# Fitting a helical minibinder to RimP

An isoleucine sits just after a proline on a helix of RimP, a ribosome maturation factor from Bacteroidota, and offers a partner both a greasy side chain and a backbone group for hydrogen bonding. The site extends from this helix across a strand to neighboring loops, and against it lies a 63-residue minibinder. All the structures and outcomes here are computed predictions, and none comes from an experiment.

The target sequence: MNLEQKAANIRQMAEELISKDADAFLVDIKLKPGNNIQVFVDGDAGMPISRCIAYNRALYKQIEEAAMFNEGDFSLEVSSPGLEEPLKLTRQYLKNIGRPVEVLLKDGRKVNGKLLAAGETEVTVEETRGKGKKQEVLQHTLAYADIKSTKIQIVFN

The starting binder: QTDEERFVEEVEEAVEEVIETGDLFLARSLLRYLGYRQYLSPGTRKQLDEIFARLRAELEKQQ

Computed backbone of the complex, before any changes:
């Protein structure tokens, strides 16, 4: 089984496993050098580390049982997307409405603001510029087709 | 309970489970959560460091 076939099989296994939970969804899979497999999973109300661990154990066992690799010759990480990972799916935009984002447009412009809405073809971002009396609030309607990447800006609390 | 306190609590529980079971592959995947360190308050950051110091020590014993 070549690398491309292994990646497709692993994706199918992950999709079947995750689909058993209606509120969870597969975000992405990356196969890195040295047979390092990264699976990104998310949930509509969040994705606790404990659920990622459960998926990790179940998927690891399935990959082992399929004998895709020599014993111990792969690693598997299942997690929610990291802070630096761009949003890829409309479902991810929807769950993050109200969160601060940085949108990088294909023309190079950056829009920083609060994600207000996400539709099938576009998103709305509220940008606040300035402070105090000079403060301005601007709404941007940005087509997905014009977006290069959108990243959540992390603020704990 | 704050979001960062909940996050660190979840990491601790996961690390403790991994240490108890000895799942080497799962232990290495948990190390990614150190990437959140830079976003934590000083007190919470110290807690995270202590959790991963224990995990790292256990990983070294199993090599």
């Amino acid at each position: 089984m070549n690398l491309e076939q292994k990646a497709a099989n692993i994706r199918q296994m992950a999709e079947e496993l995750i689909s058993k939970d209606a509120d969870a969804f597969l975000v992405d899979i990356k196969l890195k050098p040295g047979n390092n497999i990264q699976v990104f999973v998310d949930g509509d109300a969040g994705m606790p580390i404990s659920r990622c661990i459960a998926y990790n154990r179940a998927l690891y066992k399935q990959i082992e049982e399929a004998a895709m690799f020599n014993e111990g010759d792969f690693s598997l990480e299942v997690s929610s997307p990291g802070l630096e990972e761009p949003l890829k799916l409309t479902r991810q935009y929807l769950k993050n409405i109200g969160r601060p984002v940085e949108v990088l447009l294909k023309d190079g412009r950056k829009v920083n603001g609060k994600l207000l809405a996400a539709g099938e073809t576009e998103v709305t971002v509220e940008e606040t510029r300035g402070k105090g009396k000079k403060q301005e609030v601007l709404q941007h309607t940005l087509a997905y087709a014009d977006i290069k990447s959108t990243k959540i800006q992390i603020v704990f609390n | 309970q704050t979001d960062e306190e909940r996050f660190v609590e979840e990491v601790e529980e996961a690390v403790e489970e991994v240490i108890e079971t000895g799942d080497l592959f799962l232990a290495r995947s948990l190390l990614r959560y150190l990437g959140y360190r830079q976003y934590l308050s000083p007190g919470t950051r110290k807690q995270l460091d202590e959790i991963f110091a224990r995990l790292r020590a256990e990983l070294e014993k199993q090599q």

The isoleucine is the target's Ile49. The binder's first helix leans on it, while the second runs from the target's Tyr60 and Arg57, past Glu77, to Leu83 and Phe156. Each step makes substitutions in the incumbent, the best design so far, and is judged against it.

## The Ile49 helix and its surroundings

The first step puts leucine in place of Glu10, tyrosine in place of Ser29 and tryptophan in place of Tyr36. For this variant, predicted affinity declines steeply. No reliable binding mode emerges, so only the old contacts can guide us: Glu10 hydrogen-bonds to the backbone of the target's Ile49, Ser29 lies against its Glu77, and Tyr36 covers its Leu83 and Phe156. The lost hydrogen bond or either bulkier ring could be responsible. The starting design stays.

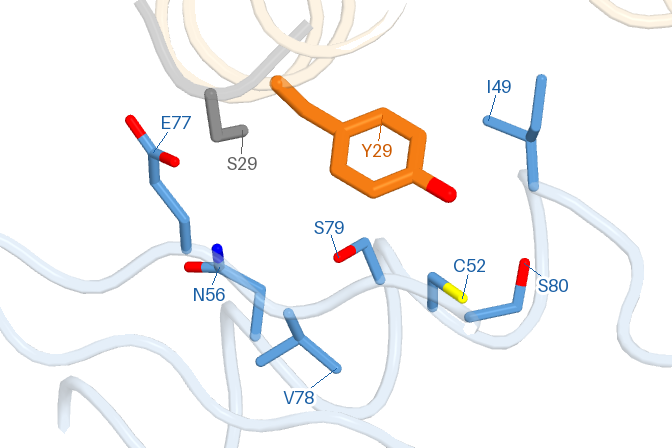
Tyrosine in place of Ser29, with the old side chain gray, the new one orange, and target residues including Asn56, Glu77 and Val78 blue. The close-ups each come from a single predicted structure, whose polar contacts are dashed; some don't hold up in repeat predictions, and the text doesn't count them.

Next comes glutamate in place of Asp23, in the loop before the binder's second helix. Incorporating it is predicted to boost affinity greatly. Aspartate already forms a salt bridge with the target's Arg57; glutamate, one methylene longer, keeps the bridge and also rests against the arginine. Elsewhere, the binder's Arg28 settles onto the target's Ser75 and Glu77, pairing with the latter's charge. The extra reach probably lets the binder sit more comfortably, and Glu23 is carried forward.

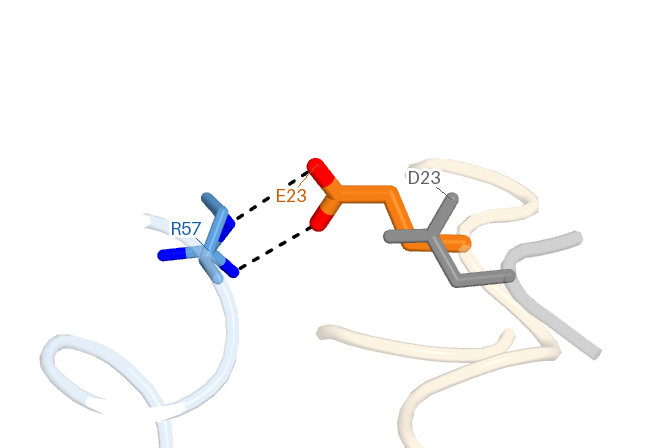
Glutamate in place of Asp23, with the target's Arg57.

With arginine in place of Tyr36, on the second helix, the sequence is expected to bind more loosely. The ring's contacts with the target's Leu83 and Phe156 give way to a salt bridge with its Glu77. The binder shifts, and despite some new contacts, its Arg28 lets go of the target's Ser75 and Glu77. The arginines may be competing for one carboxylate. The incumbent stands.

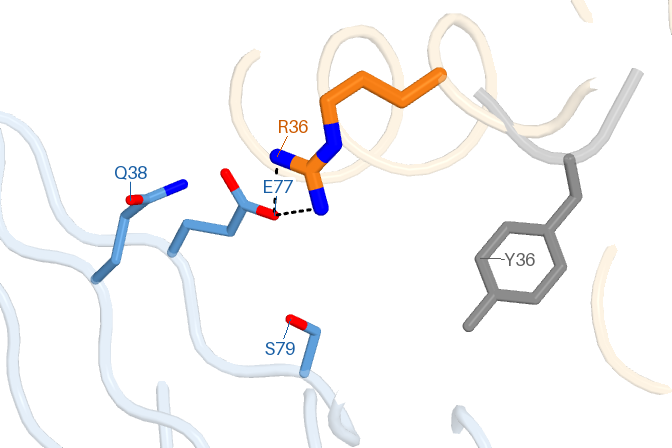
Arginine in place of Tyr36, with the old binder superimposed on the new pose, near the target's Gln38, Glu77 and Ser79.

For the variant with tyrosine in place of Glu10, modelled affinity declines. Glutamate both lies against the target's Ile49 and hydrogen-bonds to its backbone, whereas tyrosine only grazes it. A carboxylate suits the free amide groups at the start of a helix, which is probably why a ring is a poor exchange. Glu10 stays.

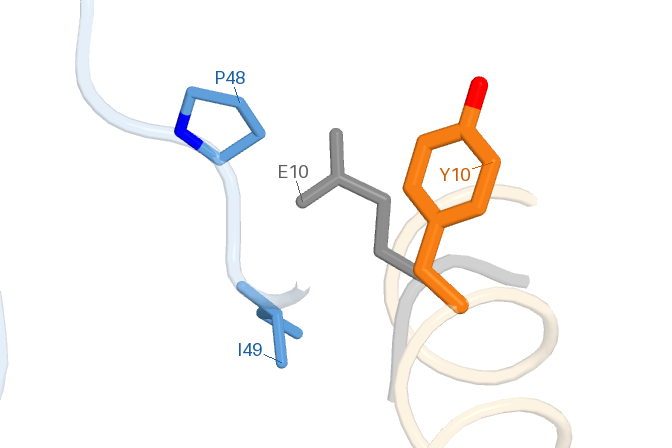
Tyrosine in place of Glu10, beside the target's Pro48 and Ile49.

Incorporating asparagine in place of Leu30 is predicted to reduce affinity sharply. The leucine reaches from the second helix to the target's Ile53, and without it the binder cannot be placed with confidence. A short polar amide presumably cannot supply the hydrophobic surface this spot needs, and the substitution is dropped.

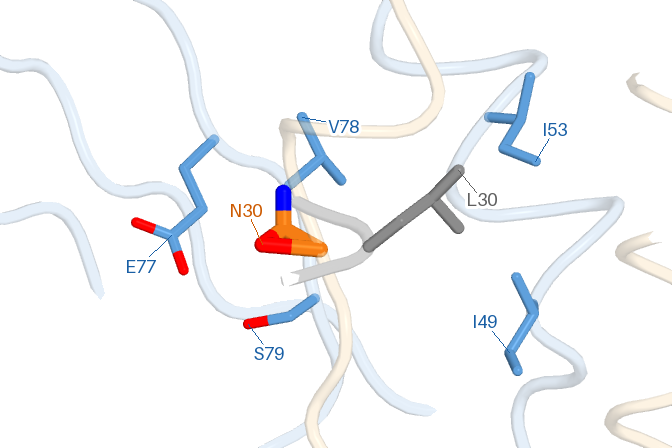
Asparagine in place of Leu30, among the target's Ile49, Ile53 and Val78.

## Along the second helix

The next step combines phenylalanine in place of Leu31 with arginine in place of Tyr36. This sequence binds more tightly in the prediction. Arg36 gives up the tyrosine's hold on the target's Leu83 and Phe156 and hydrogen-bonds to both the side chain and backbone of its Ser80. The binder's Phe7 also gains contact with the target's Ile49, and its Tyr33 with the target's Ser79.

Arg36 alone was a loss on this same incumbent, so Phe31 makes the difference in its company. Yet neither residue at position 31 touches the target consistently, and the contacts do not show how it helps. Both substitutions enter the incumbent.

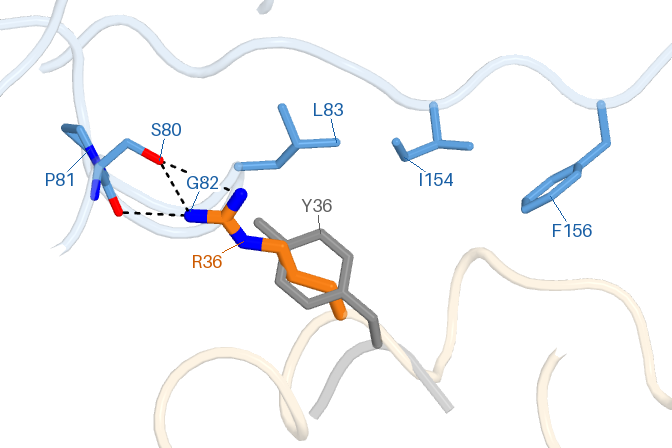
Arginine in place of Tyr36, with the target's Ser80, Pro81, Leu83 and Phe156.

Now take tyrosine in place of Glu17, with isoleucine in place of both Leu30 and Tyr33. For this variant, computed affinity falls a long way. Position 17, on the first helix, trades its salt bridge with the target's Arg57 for contact with its Ile53, which Ile30 also touches. Ile33 keeps the target's Ile49 but misses its Ser79, and Arg36 loses a hydrogen bond to the target's Ser80. The missing charge and missing ring are both plausible causes. None of the substitutions is kept.

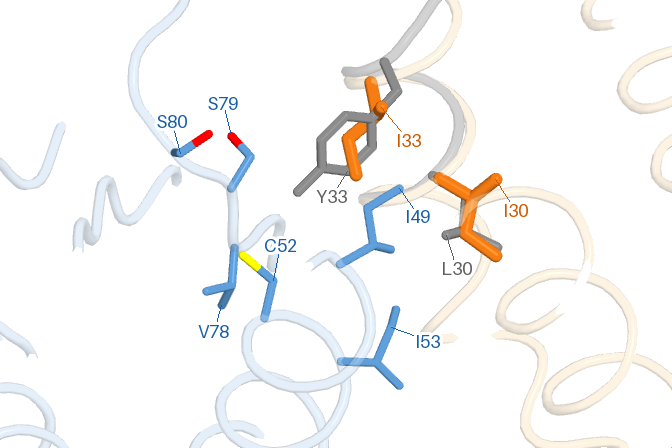
Isoleucine in place of Tyr33 and of Leu30, facing the target's Ile49, Ile53 and Ser79.

Incorporating lysine in place of Gln38, late in the second helix, is expected to reduce affinity markedly. Neither side chain makes a lasting contact with the target, so there is no local explanation. Farther off, the binder's Phe7 and Val11 leave the target's Ile49 as its Ala14 and Leu30 move in, and Arg36 loses the backbone of the target's Ser80. That suggests a less favorable seating, and the incumbent is unchanged.

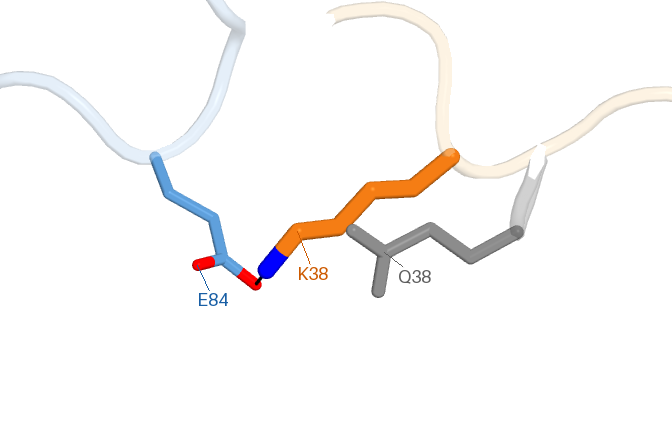
Lysine in place of Gln38, with the target's Glu84.

The sequence containing isoleucine in place of Leu26 is modelled as binding far more loosely. Leucine spans Ile53, Asn56 and Arg57 on the target helix; its isomer no longer reaches Arg57, and contacts with the target's Ser75 and Ser80 lapse too. Hydrophobicity hardly changes, so the position of the branch is the likely problem. Leu26 remains.

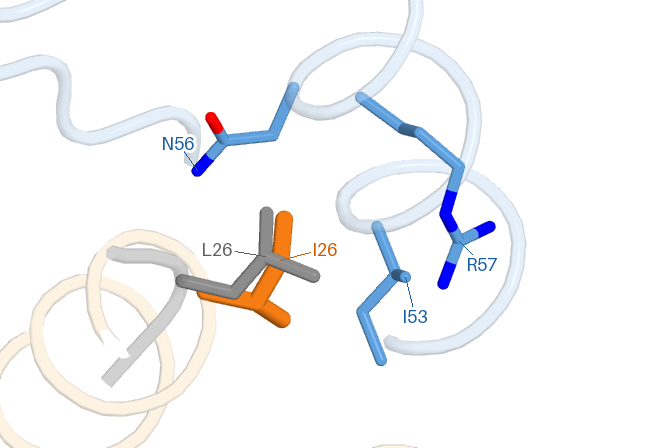
Isoleucine in place of Leu26, against the target's Ile53, Asn56 and Arg57.

The following step brings leucine in place of Glu17, glutamate in place of Leu26 and phenylalanine in place of Arg36. Predicted affinity declines severely, and no credible complex forms. These substitutions remove a charged partner of the target's Arg57, put a charge where leucine covered its Ile53, and take away hydrogen bonds to its Ser80. Any of them could hurt, and all are discarded.

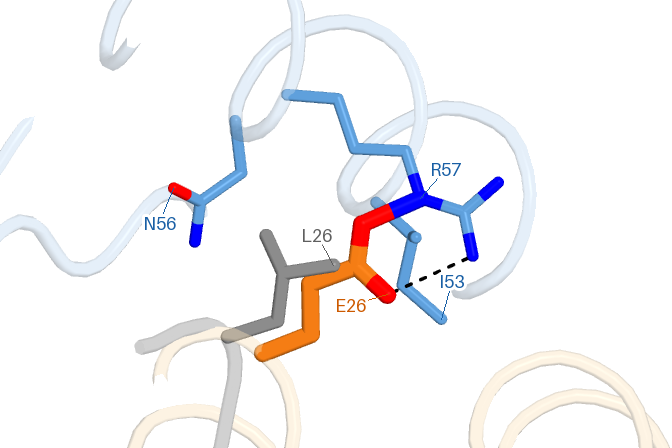
Glutamate in place of Leu26, with the target's Ile53, Asn56 and Arg57.

Incorporating valine in place of Tyr33 and tryptophan in place of Tyr39 is computed to reduce affinity. Tryptophan meets the target's Leu83 and Ile154, as tyrosine did. Valine holds the target's Ile49 but loses its Ser79, and Arg36 again drops a hydrogen bond to the target's Ser80. The resemblance to the Ile33 variant hints that position 33 needs tyrosine's reach, though neither step isolates it. Both tyrosines stay.

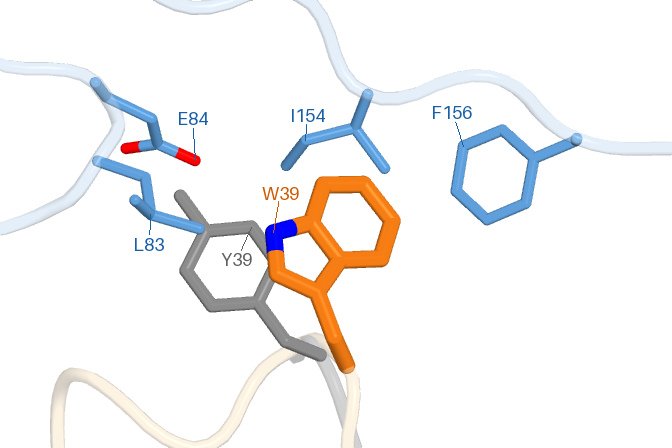
Tryptophan in place of Tyr39, near the target's Leu83, Glu84, Ile154 and Phe156.

## Between Ile49 and the Glu77 strand

Here leucine goes in place of Glu10, serine in place of Arg28 and isoleucine in place of Arg32. The sequence is predicted to bind much more loosely. Leu10 scarcely reaches the target's Ile49. Ser28 finds the backbone of the target's Leu76, and Ile32 lies on its Glu77 and Ser79, but the salt bridges the arginines made to Glu77 are gone. Covering a carboxylate while removing its countercharges is probably costly, on top of the loss at position 10. The incumbent holds.

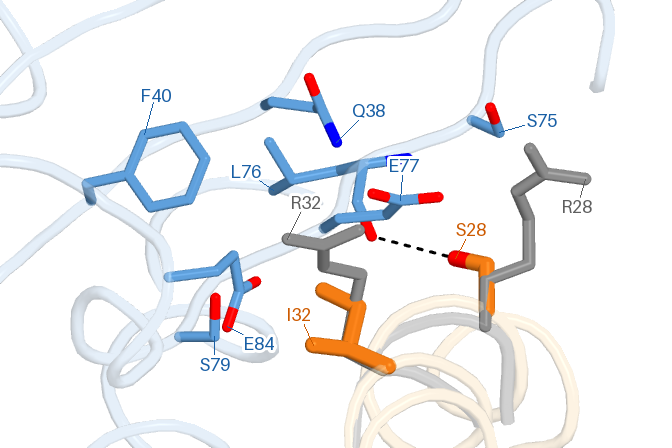
Isoleucine in place of Arg32 and serine in place of Arg28, over the target's Phe40, Ser75, Leu76, Glu77 and Ser79.

For the variant with aspartate in place of Glu10, expected affinity drops steeply. The charge is the same, but the shorter side chain loses the backbone hydrogen bond and merely brushes the target's Ile49, which the binder's Phe7 and Val11 also leave. A new salt bridge from Arg36 to the target's Glu84 does not compensate. Position 10 seems to need length as well as a carboxylate, and glutamate is retained.

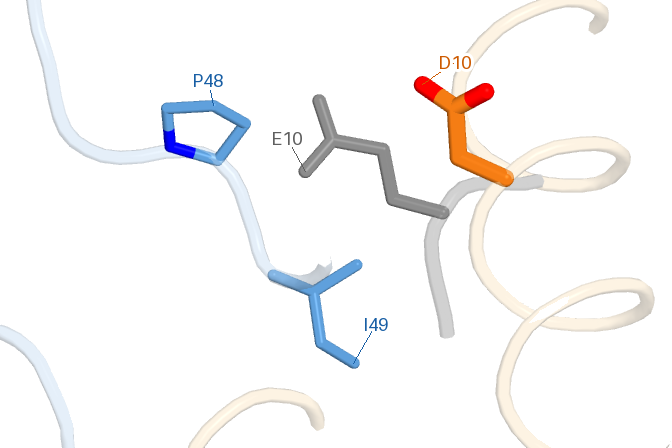
Aspartate in place of Glu10, beside the target's Pro48 and Ile49.

Incorporating isoleucine in place of Val11 and lysine in place of Ser29 is predicted to reduce affinity greatly. In the incumbent, Val11 touches the target's Ile49, and Ser29 hydrogen-bonds to its Asn56 and the backbone of its Val78. The variant has no well-defined placement. That also happened when position 29 held tyrosine, so space there may be tight, but other substitutions cloud both cases. Neither change is kept.

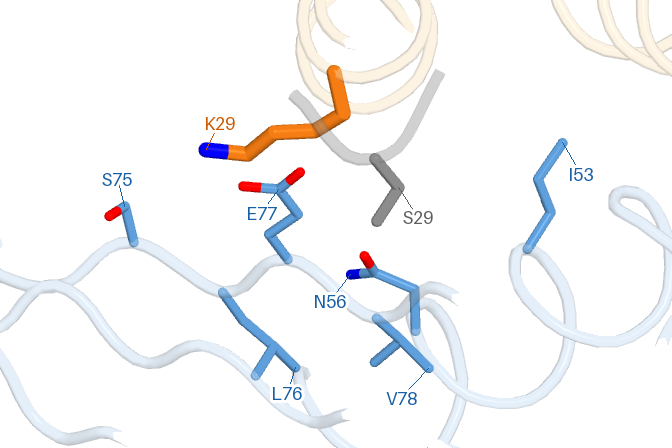
Lysine in place of Ser29, among the target's Asn56, Leu76, Glu77 and Val78.

With proline in place of Leu30, lysine in place of Arg32 and glycine in place of Arg36, the sequence is expected to bind far more loosely. The old side chains engage the target's Ile53, its Phe40 and Glu77, and its Ser80, respectively; the new ones cannot be reliably located. Proline and glycine both disfavor helices, so the second helix itself may suffer. The variant is set aside.

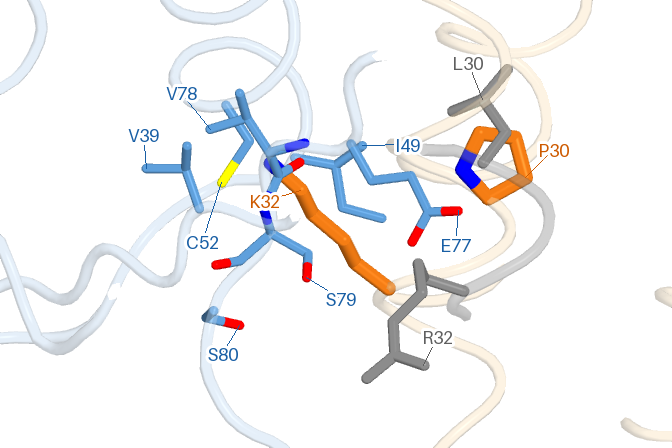
Lysine in place of Arg32 and proline in place of Leu30, with the variant superimposed on the earlier design's pose, near the target's Ile49, Glu77 and Ser79.

## The loop from Ser80 to Glu84

The next step puts isoleucine in place of Leu30, aspartate in place of Gly35 and lysine in place of Gln38. For this variant, predicted affinity improves. Ile30 keeps the contact with the target's Ile53. Positions 35 and 38 had no steady partners, but Asp35 now skims the target's Gly82 and Leu83, and Lys38 forms a salt bridge with its Glu84. The backbone of the target's Ser80 bonds to the binder's Tyr33 instead of Arg36.

Lys38 alone made no such bridge and fared badly, so its companions may help position it, perhaps because replacing glycine steadies the helix. No single substitution can claim the gain, and all three join the incumbent.

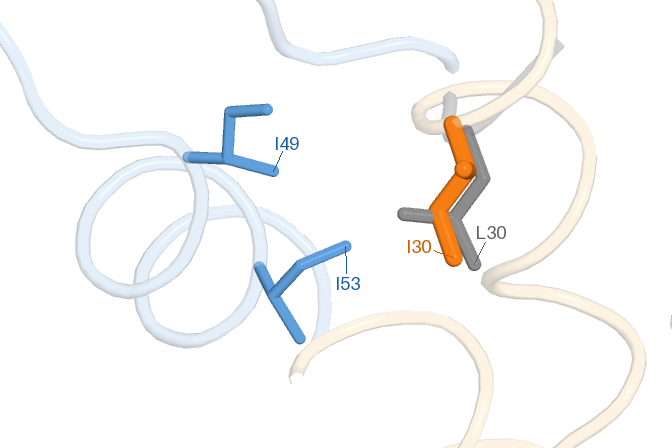
Isoleucine in place of Leu30, with the target's Ile49 and Ile53.

Incorporating leucine in place of Glu10, glutamine in place of Arg36 and phenylalanine in place of Tyr39 is predicted to reduce affinity sharply. Leu10 again makes only glancing contact with the target's Ile49. Gln36 loses arginine's hydrogen bonds to the target's Ser80 and Pro81. Phe39 keeps the target's Leu83 and Ile154 but loses its Phe156 and, lacking a hydroxyl, the bond to its Glu84. That glutamate also parts from the binder's Lys38 and ends up near its Asp35, probably a repulsive pairing. The incumbent stays.

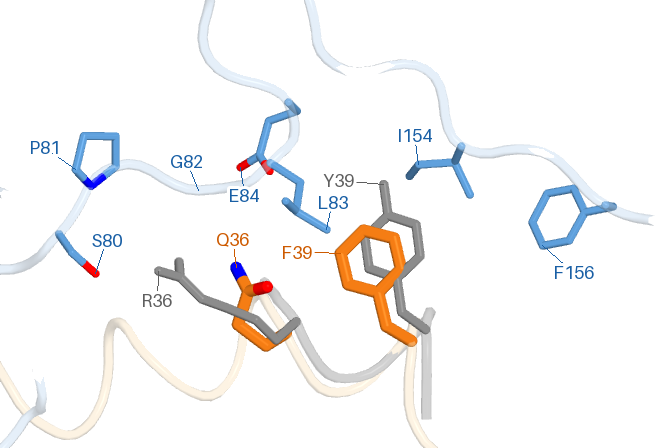
Phenylalanine in place of Tyr39 and glutamine in place of Arg36, near the target's Ser80, Leu83, Glu84 and Ile154.

## The interface as a whole

The best design overall is this incumbent: QTDEERFVEEVEEAVEEVIETGELFLARSIFRYLDRRKYLSPGTRKQLDEIFARLRAELEKQQ

It carries Glu23, Ile30, Phe31, Asp35, Arg36 and Lys38, and is predicted to bind far better than the starting design, with a confidently modelled interface.

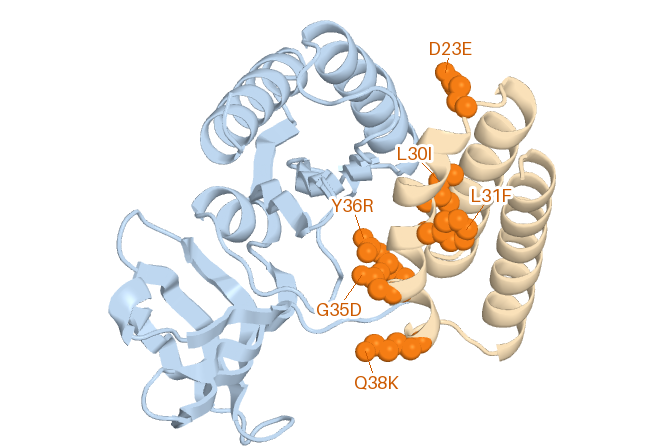
The whole final complex, with the target pale blue, the binder pale orange and the side chains that differ from the start as orange spheres.

On the target helix, the predictions favor hydrophobic cover flanked by acids of sufficient reach. The binder's Phe7, Val11 and Tyr33 surround the target's Ile49, and Glu10 bonds to its backbone, a job that aspartate, tyrosine and leucine all fail to do. The target's Ile53 takes leucine at binder position 26 and leucine or isoleucine at 30, while its Arg57 pairs with glutamates at 17 and 23.

Over the strand, they favor arginines at binder positions 28 and 32 for the target's Glu77, and probably a small hydrogen-bonding residue at 29. At the loop, they favor the binder's Tyr33 and Arg36 for the target's Ser80, and Lys38 and Tyr39 for its Glu84, with the Tyr39 ring also covering its Leu83, Ile154 and Phe156. Context matters here: Arg36 is favored together with Phe31, and Lys38 together with Ile30 and Asp35, but neither alone.

The predictions argue against shortening the anchoring glutamates, stripping charged partners from the target's Arg57, Glu77 or Glu84, putting polar groups against its Ile53, crowding binder position 29, and placing helix breakers in the second helix. Even a conservative exchange deserves care, since one methylene or a moved branch can change the predicted affinity greatly.